# A nanobody against a phenazine biosynthesis-like protein

The starting design was a 119-residue nanobody directed at a phenazine biosynthesis-like protein from Alphaproteobacteria. All structures and binding outcomes here were computed, and none was measured in an assay.

Target: MRRDGDRLALRLPRLDPAPVDPPEGLGRALGAAPTKVLRAHYAPDEWDDVAVFATEDEVAALAPDFAALVRVGGGAGRSRGVICTAPAAKGGDFVSRYFAPAAGIDEDPFTGSAHGVLVPFWAARLGRDTLSARQISARGGAADCLLGDTVVTLTGRAVTYLRGEIEI

Starting design: QVQLVESGGGLVQPGGSLRLSCAASGFYFEYYTMYWVRQAPGKGPEWLSHMDPNDGYAKYTDSVKGRFTISRDNAKNTLYLQMNSLKPDDTAVYYCVAILFGGAGLRYWGQGTQVTVSS

Folding the sequences together gives this model.
Amino acid sequence: MRRDGDRLALRLPRLDPAPVDPPEGLGRALGAAPTKVLRAHYAPDEWDDVAVFATEDEVAALAPDFAALVRVGGGAGRSRGVICTAPAAKGGDFVSRYFAPAAGIDEDPFTGSAHGVLVPFWAARLGRDTLSARQISARGGAADCLLGDTVVTLTGRAVTYLRGEIEI
Amino acid sequence: QVQLVESGGGLVQPGGSLRLSCAASGFYFEYYTMYWVRQAPGKGPEWLSHMDPNDGYAKYTDSVKGRFTISRDNAKNTLYLQMNSLKPDDTAVYYCVAILFGGAGLRYWGQGTQVTVSS
């Protein structure tokens, strides 16, 4: 999938997360306890945690203590950010929010890399390789997702590839 | 212990060519967008080109388009820059940079390699 009218296709590296014991203090920092935590490594000492919640409303209501969240994910070989996710209740298959205060971004409006992690997780859980996602930050975004063997393909008007435009 | 090590710089006459390499280790190369950045004396950094990890998509700044070619070999954890038709204005330290594909992440920088274009 490439270009489809005014819709863009983004091909993300697939990265299947693995279950971990919840880091101490994560639920407290988020303001709610996830039912499950997984981890996706981009390097031996760089990862995102995936915090799974039972309902979309729980994810929507999150108001993290960002200072506390930095302490959970701080230090070498620790979480860079937390992907919060749940089954969708208001359209689509799953929802997400992404918090990375240690990386200087309290909440990222739409996180491409997170979907390379979330789509394998939800595809396995829902038994399908075609999914509909919503990231439900204030700005937000929605994408159609296709799970492939080595990549995840996102399509949608709100899908934005974040590249090149980086301050040094 | 992330490392990005550039090589292949040197002194070259105008109109000449060089091929830069960047050997990467300590991270999973296939998850990162790779960049070439140069900094001439007394100037700010100039972002020249980047290549996405999976689909061969590459972008170039106008000043190098048609003269420089970025490529990557994920099996060898190596990034390349083929530089042709070099000009004195291309004189700079050239850096390899790795940034997680999709935006949020650590930025890994090499130490740079000097390219000098002079008659």

Numbering is sequential along each chain rather than by an antibody scheme, and residues belong to the nanobody unless assigned to the target.

CDR1 lay against target Pro13, Leu15 and the stretch from His41 to Glu46. CDR2 also met target Pro13, while CDR3 reached the target's Leu10–Pro13 strand, Arg80 and Ser113. Framework residues Pro45 and Trp47 rested on the target's terminal Ile168.

## 1. Asn54Val, Phe101Val and Gly103Asn

Asn54 in CDR2 touched target Pro13 and Val151. In CDR3, Phe101 covered target Leu10 through Pro13, and Gly103 had no steady partner. The variant was predicted to bind more avidly than the start and became the working design.

Val54 added target Arg11 and Leu12, Val101 kept only Leu12 and Pro13, and Asn103 hydrogen-bonded to target Arg80 and Ser113. Nonpolar packing on the strand and the new polar bonds may both have helped, but their contributions were not separated.

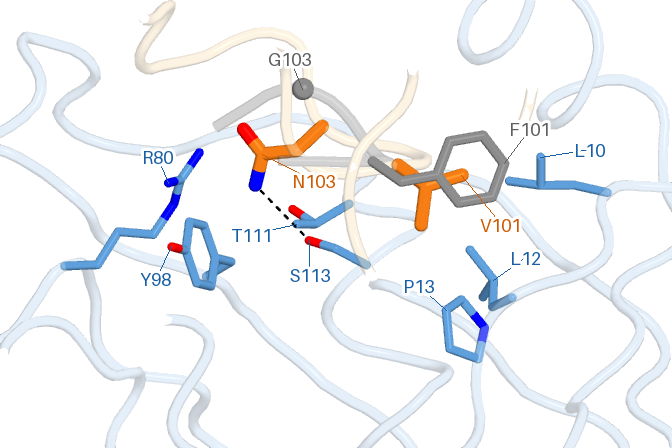
Phe101Val and Gly103Asn near target Leu12, Pro13, Arg80 and Ser113, with old side chains gray, new ones orange and target residues blue. Here and below, any dashes link polar atoms that lie close in one sampled model; the text counts only contacts that most of the models share.

## 2. Tyr35Ala

Tyr35 in CDR1 leaned on target Ile166. Relative to the working design, the substitution was predicted to be highly detrimental.

Ala35 made no steady contact. Thr33 and His50 met target Ile166 instead, and Pro45 lost target Ile168. A methyl group probably could not replace the ring in seating the target's tail.

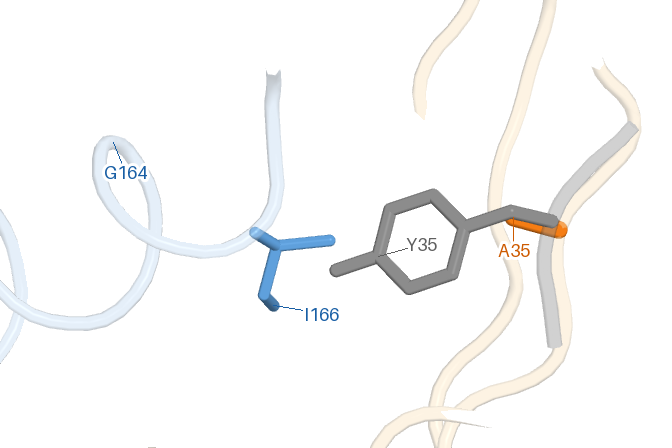
Tyr35Ala beside target Gly164 and Ile166.

## 3. Leu100Ile

Leu100 in CDR3 sat against target Tyr42, Arg80 and Ser113. Incorporating isoleucine was expected to reduce affinity sharply.

Ile100 lost target Ser113, and neighbouring Gly102 lost its backbone hydrogen bond to that residue. Branching closer to the main chain may have displaced the loop.

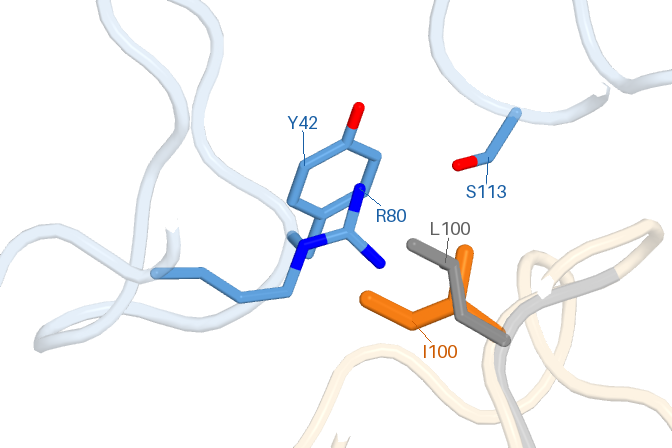
Leu100Ile among target Tyr42, Arg80 and Ser113.

## 4. Gly102Phe and Ala104Pro

In CDR3, Gly102 formed backbone hydrogen bonds with target Gly112 and Ser113, while Ala104 grazed target Ile105. The variant was modelled as a stronger binder, and both substitutions were carried forward.

Phe102 preserved those bonds and set its ring against target Leu10, Leu12, Gly112 and Leu162. Pro104 met target Ile105 and Asp108. The pair plausibly covered unused hydrophobic surface and stiffened the loop.

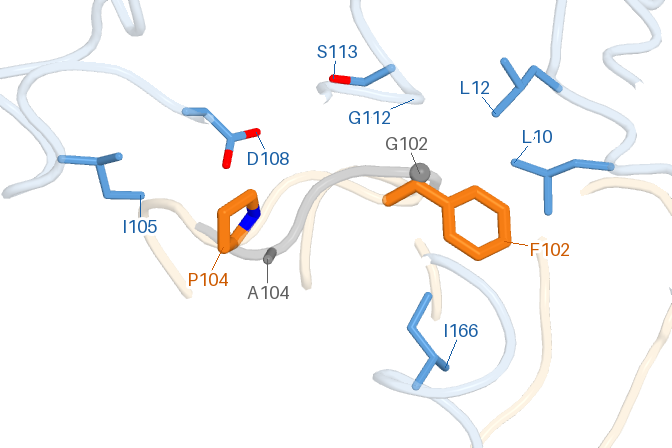
Gly102Phe and Ala104Pro with target Leu10, Leu12, Ile105, Asp108, Gly112 and Ser113.

## 5. Tyr31Met, Tyr35Gln and Gly105Ser

Tyr31 in CDR1 contacted target Pro13, Leu15 and Tyr42. Tyr35 now only brushed target Ile166, as Gly105 in CDR3 did target Arg80 and Ala103. Predicted affinity sank far below that of the working design.

Met31 kept the same partners, Gln35 hydrogen-bonded to the backbone of target Ile166, and Ser105 touched target Ile105. However, Tyr32 lost target Tyr42, and Phe102 lost target Leu12 and its bond to Gly112. The new contacts apparently came at the expense of established ones.

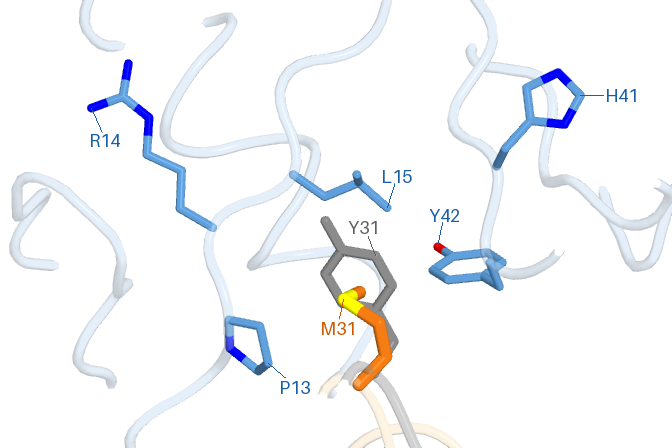
Tyr31Met near target Pro13, Leu15 and Tyr42.

## 6. Asp52Glu

Asp52 in CDR2 made only glancing contact with target Arg163. The variant was predicted to bind more avidly and became the working design.

Glu52 had no steady target partner, and Tyr31 lost target Tyr42. The contacts did not explain the gain.

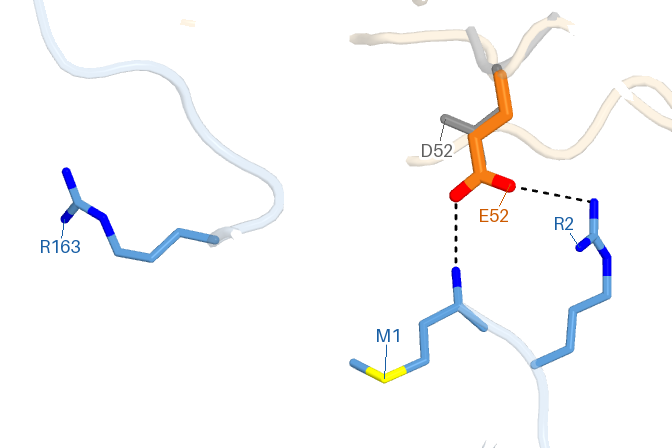
Asp52Glu near target Met1, Arg2 and Arg163.

## 7. Phe102Pro

Phe102 combined hydrophobic packing with backbone bonds to target Gly112 and Ser113. Proline here was computed to be strongly detrimental.

Pro102 lost target Leu12 and those bonds, while Asn103 lost its hydrogen bonds to target Tyr98 and Ser113. Unlike glycine and phenylalanine, proline lacks a backbone NH and has a tightly restricted main chain, which probably disrupted this network.

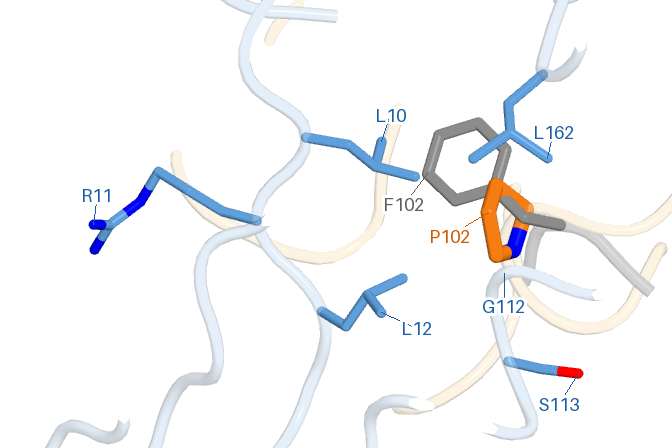
Phe102Pro with target Leu10, Leu12, Gly112, Ser113 and Leu162.

## 8. Val54Ala, Tyr57Gly and Phe102Val

Val54 and Phe102 both bore on the target strand around Leu12. Tyr57 in CDR2 lay against target Met1 and hydrogen-bonded to its backbone. Incorporating these substitutions was expected to cut affinity severely.

No reliable binding pose emerged. Each side chain had shrunk, so lost packing was a plausible collective cause.

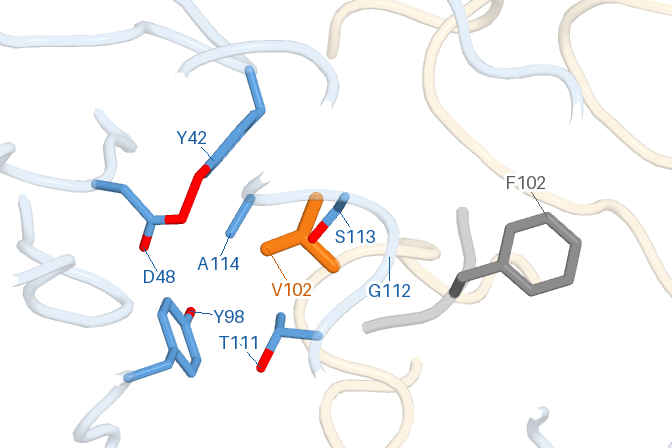
Phe102Val near target Thr111, Gly112 and Ser113, with the variant laid onto the earlier design's pose.

## 9. Leu106Thr

Leu106 in CDR3 skimmed target Glu46, Arg78 and Arg80. The variant was predicted to bind about as well as the working design and was not adopted.

The backbone of Thr106 hydrogen-bonded to target Arg80, but Pro45 and Ile99 lost the target's tail. These changes may have cancelled out.

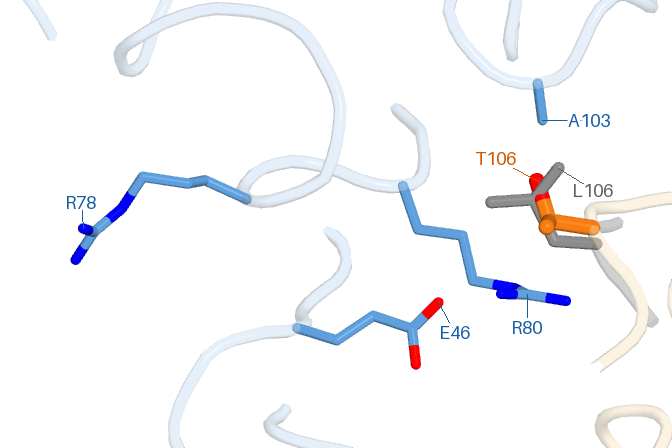
Leu106Thr near target Glu46, Arg78 and Arg80.

## 10. Tyr28Val, Glu52Asp and Asn103Asp

Tyr28 in CDR1 spanned target His41 through Pro44, with a backbone bond to Tyr42. Glu52 had no steady partner, and Asn103 hydrogen-bonded to target Tyr98 and Ser113. Modelled affinity fell far below that of the working design.

The complex could not be placed with confidence. Besides undoing the earlier gain at position 52, the substitutions removed a broad ring and exchanged a neutral amide for a charge, any of which could have contributed.

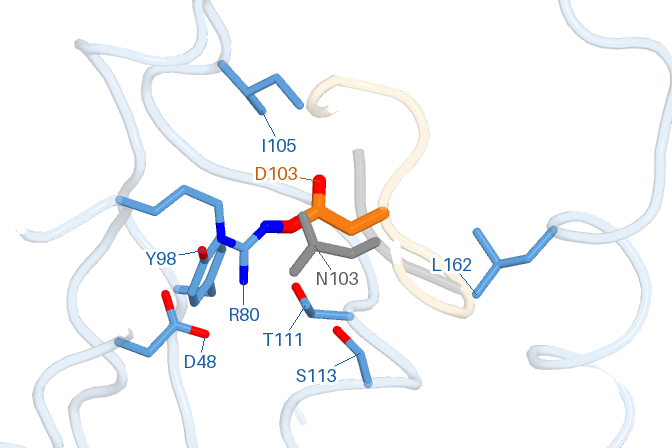
Asn103Asp among target Asp48, Arg80, Tyr98 and Ser113.

## 11. Tyr57Gln, Pro104His and Arg107Met

Tyr57 engaged target Met1, and Pro104 rested on target Tyr98, Ile105 and Asp108. Arg107 in CDR3 hydrogen-bonded to the backbone of target Glu167. The variant was expected to bind far less avidly.

Its pose was uncertain. Methionine cannot reproduce arginine's hydrogen bonding, and histidine lacks proline's rigidity, but no single cause could be assigned.

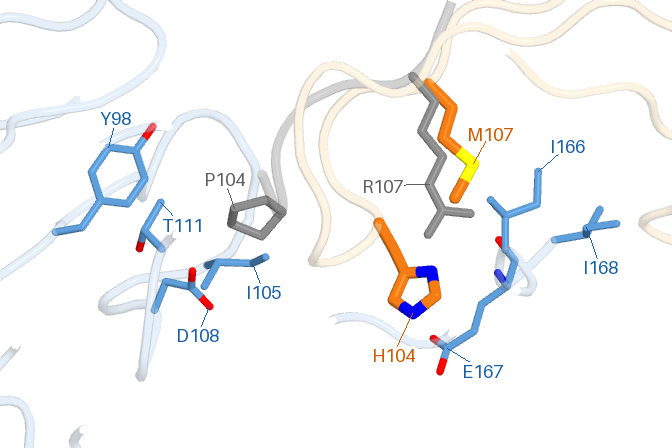
Pro104His and Arg107Met near target Tyr98, Ile105, Asp108 and Glu167, with the variant laid onto the earlier design's pose.

## 12. Tyr32Gly and Ile99Val

Tyr32 in CDR1 pressed on target Tyr42 and hydrogen-bonded to target Glu46. Ile99 in CDR3 touched target Ile166. The pair was predicted to be very detrimental.

No dependable pose was found. Deleting the tyrosine's ring and hydroxyl seemed the greater disturbance, although it was not tested alone.

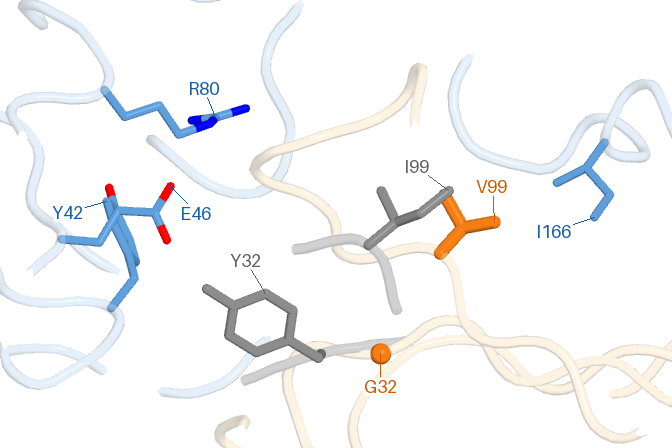
Tyr32Gly and Ile99Val with target Tyr42, Glu46 and Ile166.

## 13. Tyr31Phe, Leu100Tyr and Tyr108Arg

Tyr31 covered target Pro13 and Leu15, and Leu100 met target Tyr42, Arg80 and Ser113. Tyr108 in CDR3 hydrogen-bonded to target Glu46. Incorporating the substitutions was computed to lower affinity greatly.

The binding mode was unresolved. Crowding at position 100, already sensitive to isoleucine, was one possible reason.

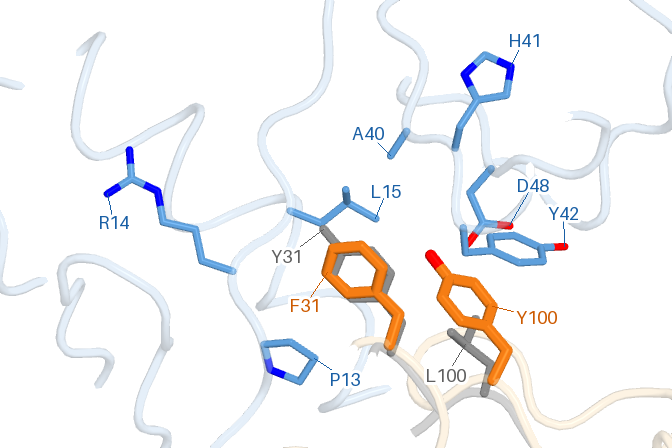
Tyr31Phe and Leu100Tyr near target Pro13, Leu15 and Tyr42.

## 14. Val101Gln

Val101 lay on target Leu12 and Pro13. The candidate was modelled as a weaker binder.

Gln101 gained a backbone bond with target Ser113 but lost Pro13. A polar amide probably suited this nonpolar surface less well than valine did.

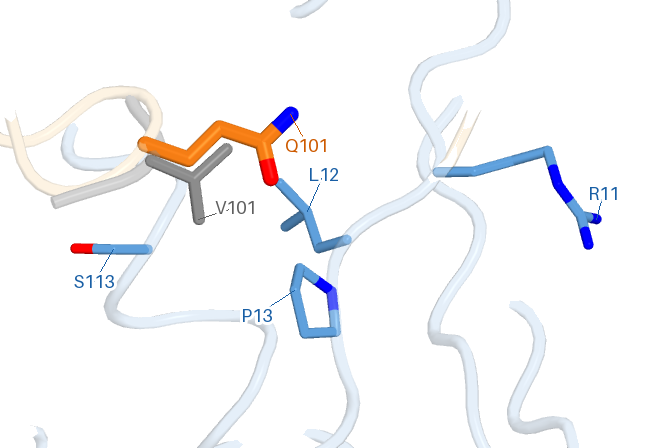
Val101Gln with target Leu12, Pro13 and Ser113.

## 15. Tyr28Ile and Arg107Lys

Tyr28 extended across target His41 to Pro44, and Arg107 bonded to the backbone of target Glu167. Predicted affinity slipped below that of the working design.

Ile28 retained only target Tyr42, including the backbone bond, and Lys107 had no steady partner. Lys59 gained a salt bridge to target Glu167, but Tyr35, Pro45 and Ile99 released the tail. Both reduced coverage and a looser tail may have mattered.

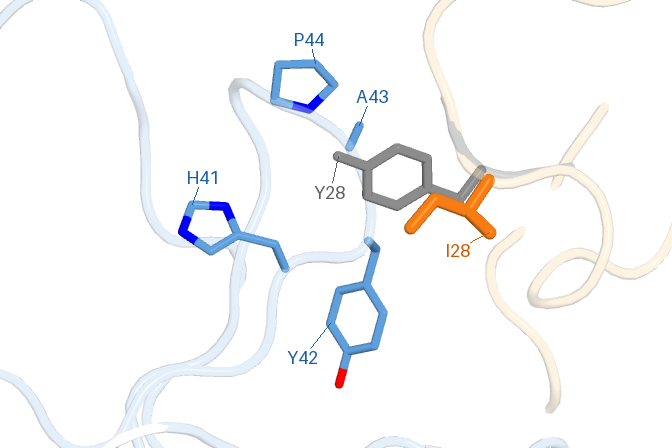
Tyr28Ile against target His41, Tyr42, Ala43 and Pro44.

## What the target asks of a binder

The best design was candidate 6, carrying Asp52Glu, Asn54Val, Phe101Val, Gly102Phe, Gly103Asn and Ala104Pro. It had a confidently modelled interface and was predicted to bind far better than the start.

Final design: QVQLVESGGGLVQPGGSLRLSCAASGFYFEYYTMYWVRQAPGKGPEWLSHMEPVDGYAKYTDSVKGRFTISRDNAKNTLYLQMNSLKPDDTAVYYCVAILVFNPGLRYWGQGTQVTVSS

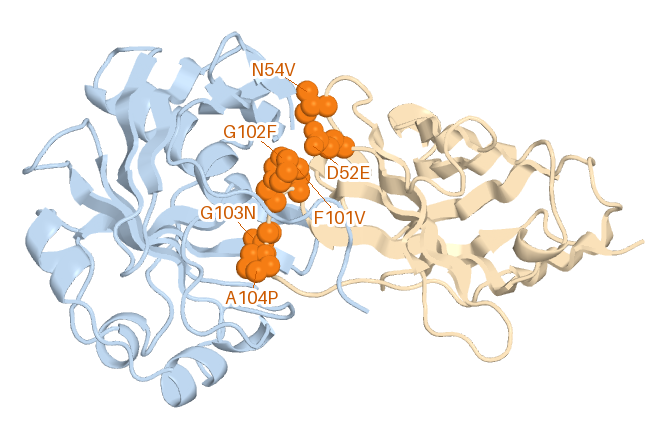
The whole final complex, with the target pale blue, the binder pale orange and side chains that differ from the start as orange spheres.

The predictions favored nonpolar side chains along the target's Leu10–Pro13 strand: valine at 54 and 101, and phenylalanine at 102 with its backbone free to bond to target Gly112 and Ser113. Around these, they favored leucine at 100, an asparagine amide at 103 and proline at 104. Tyrosines at 28 and 32 held the region around target Tyr42, while Tyr35 and Arg107 engaged the tail. Glutamate was preferred at 52 for no evident reason.

Tested singly, alanine at 35, isoleucine at 100, glutamine at 101 and proline at 102 were all disfavored. Evidence for the other side chains came largely from grouped substitutions and was less specific. Overall, the predictions favored adding contacts that left the existing packing and CDR3 backbone bonds intact.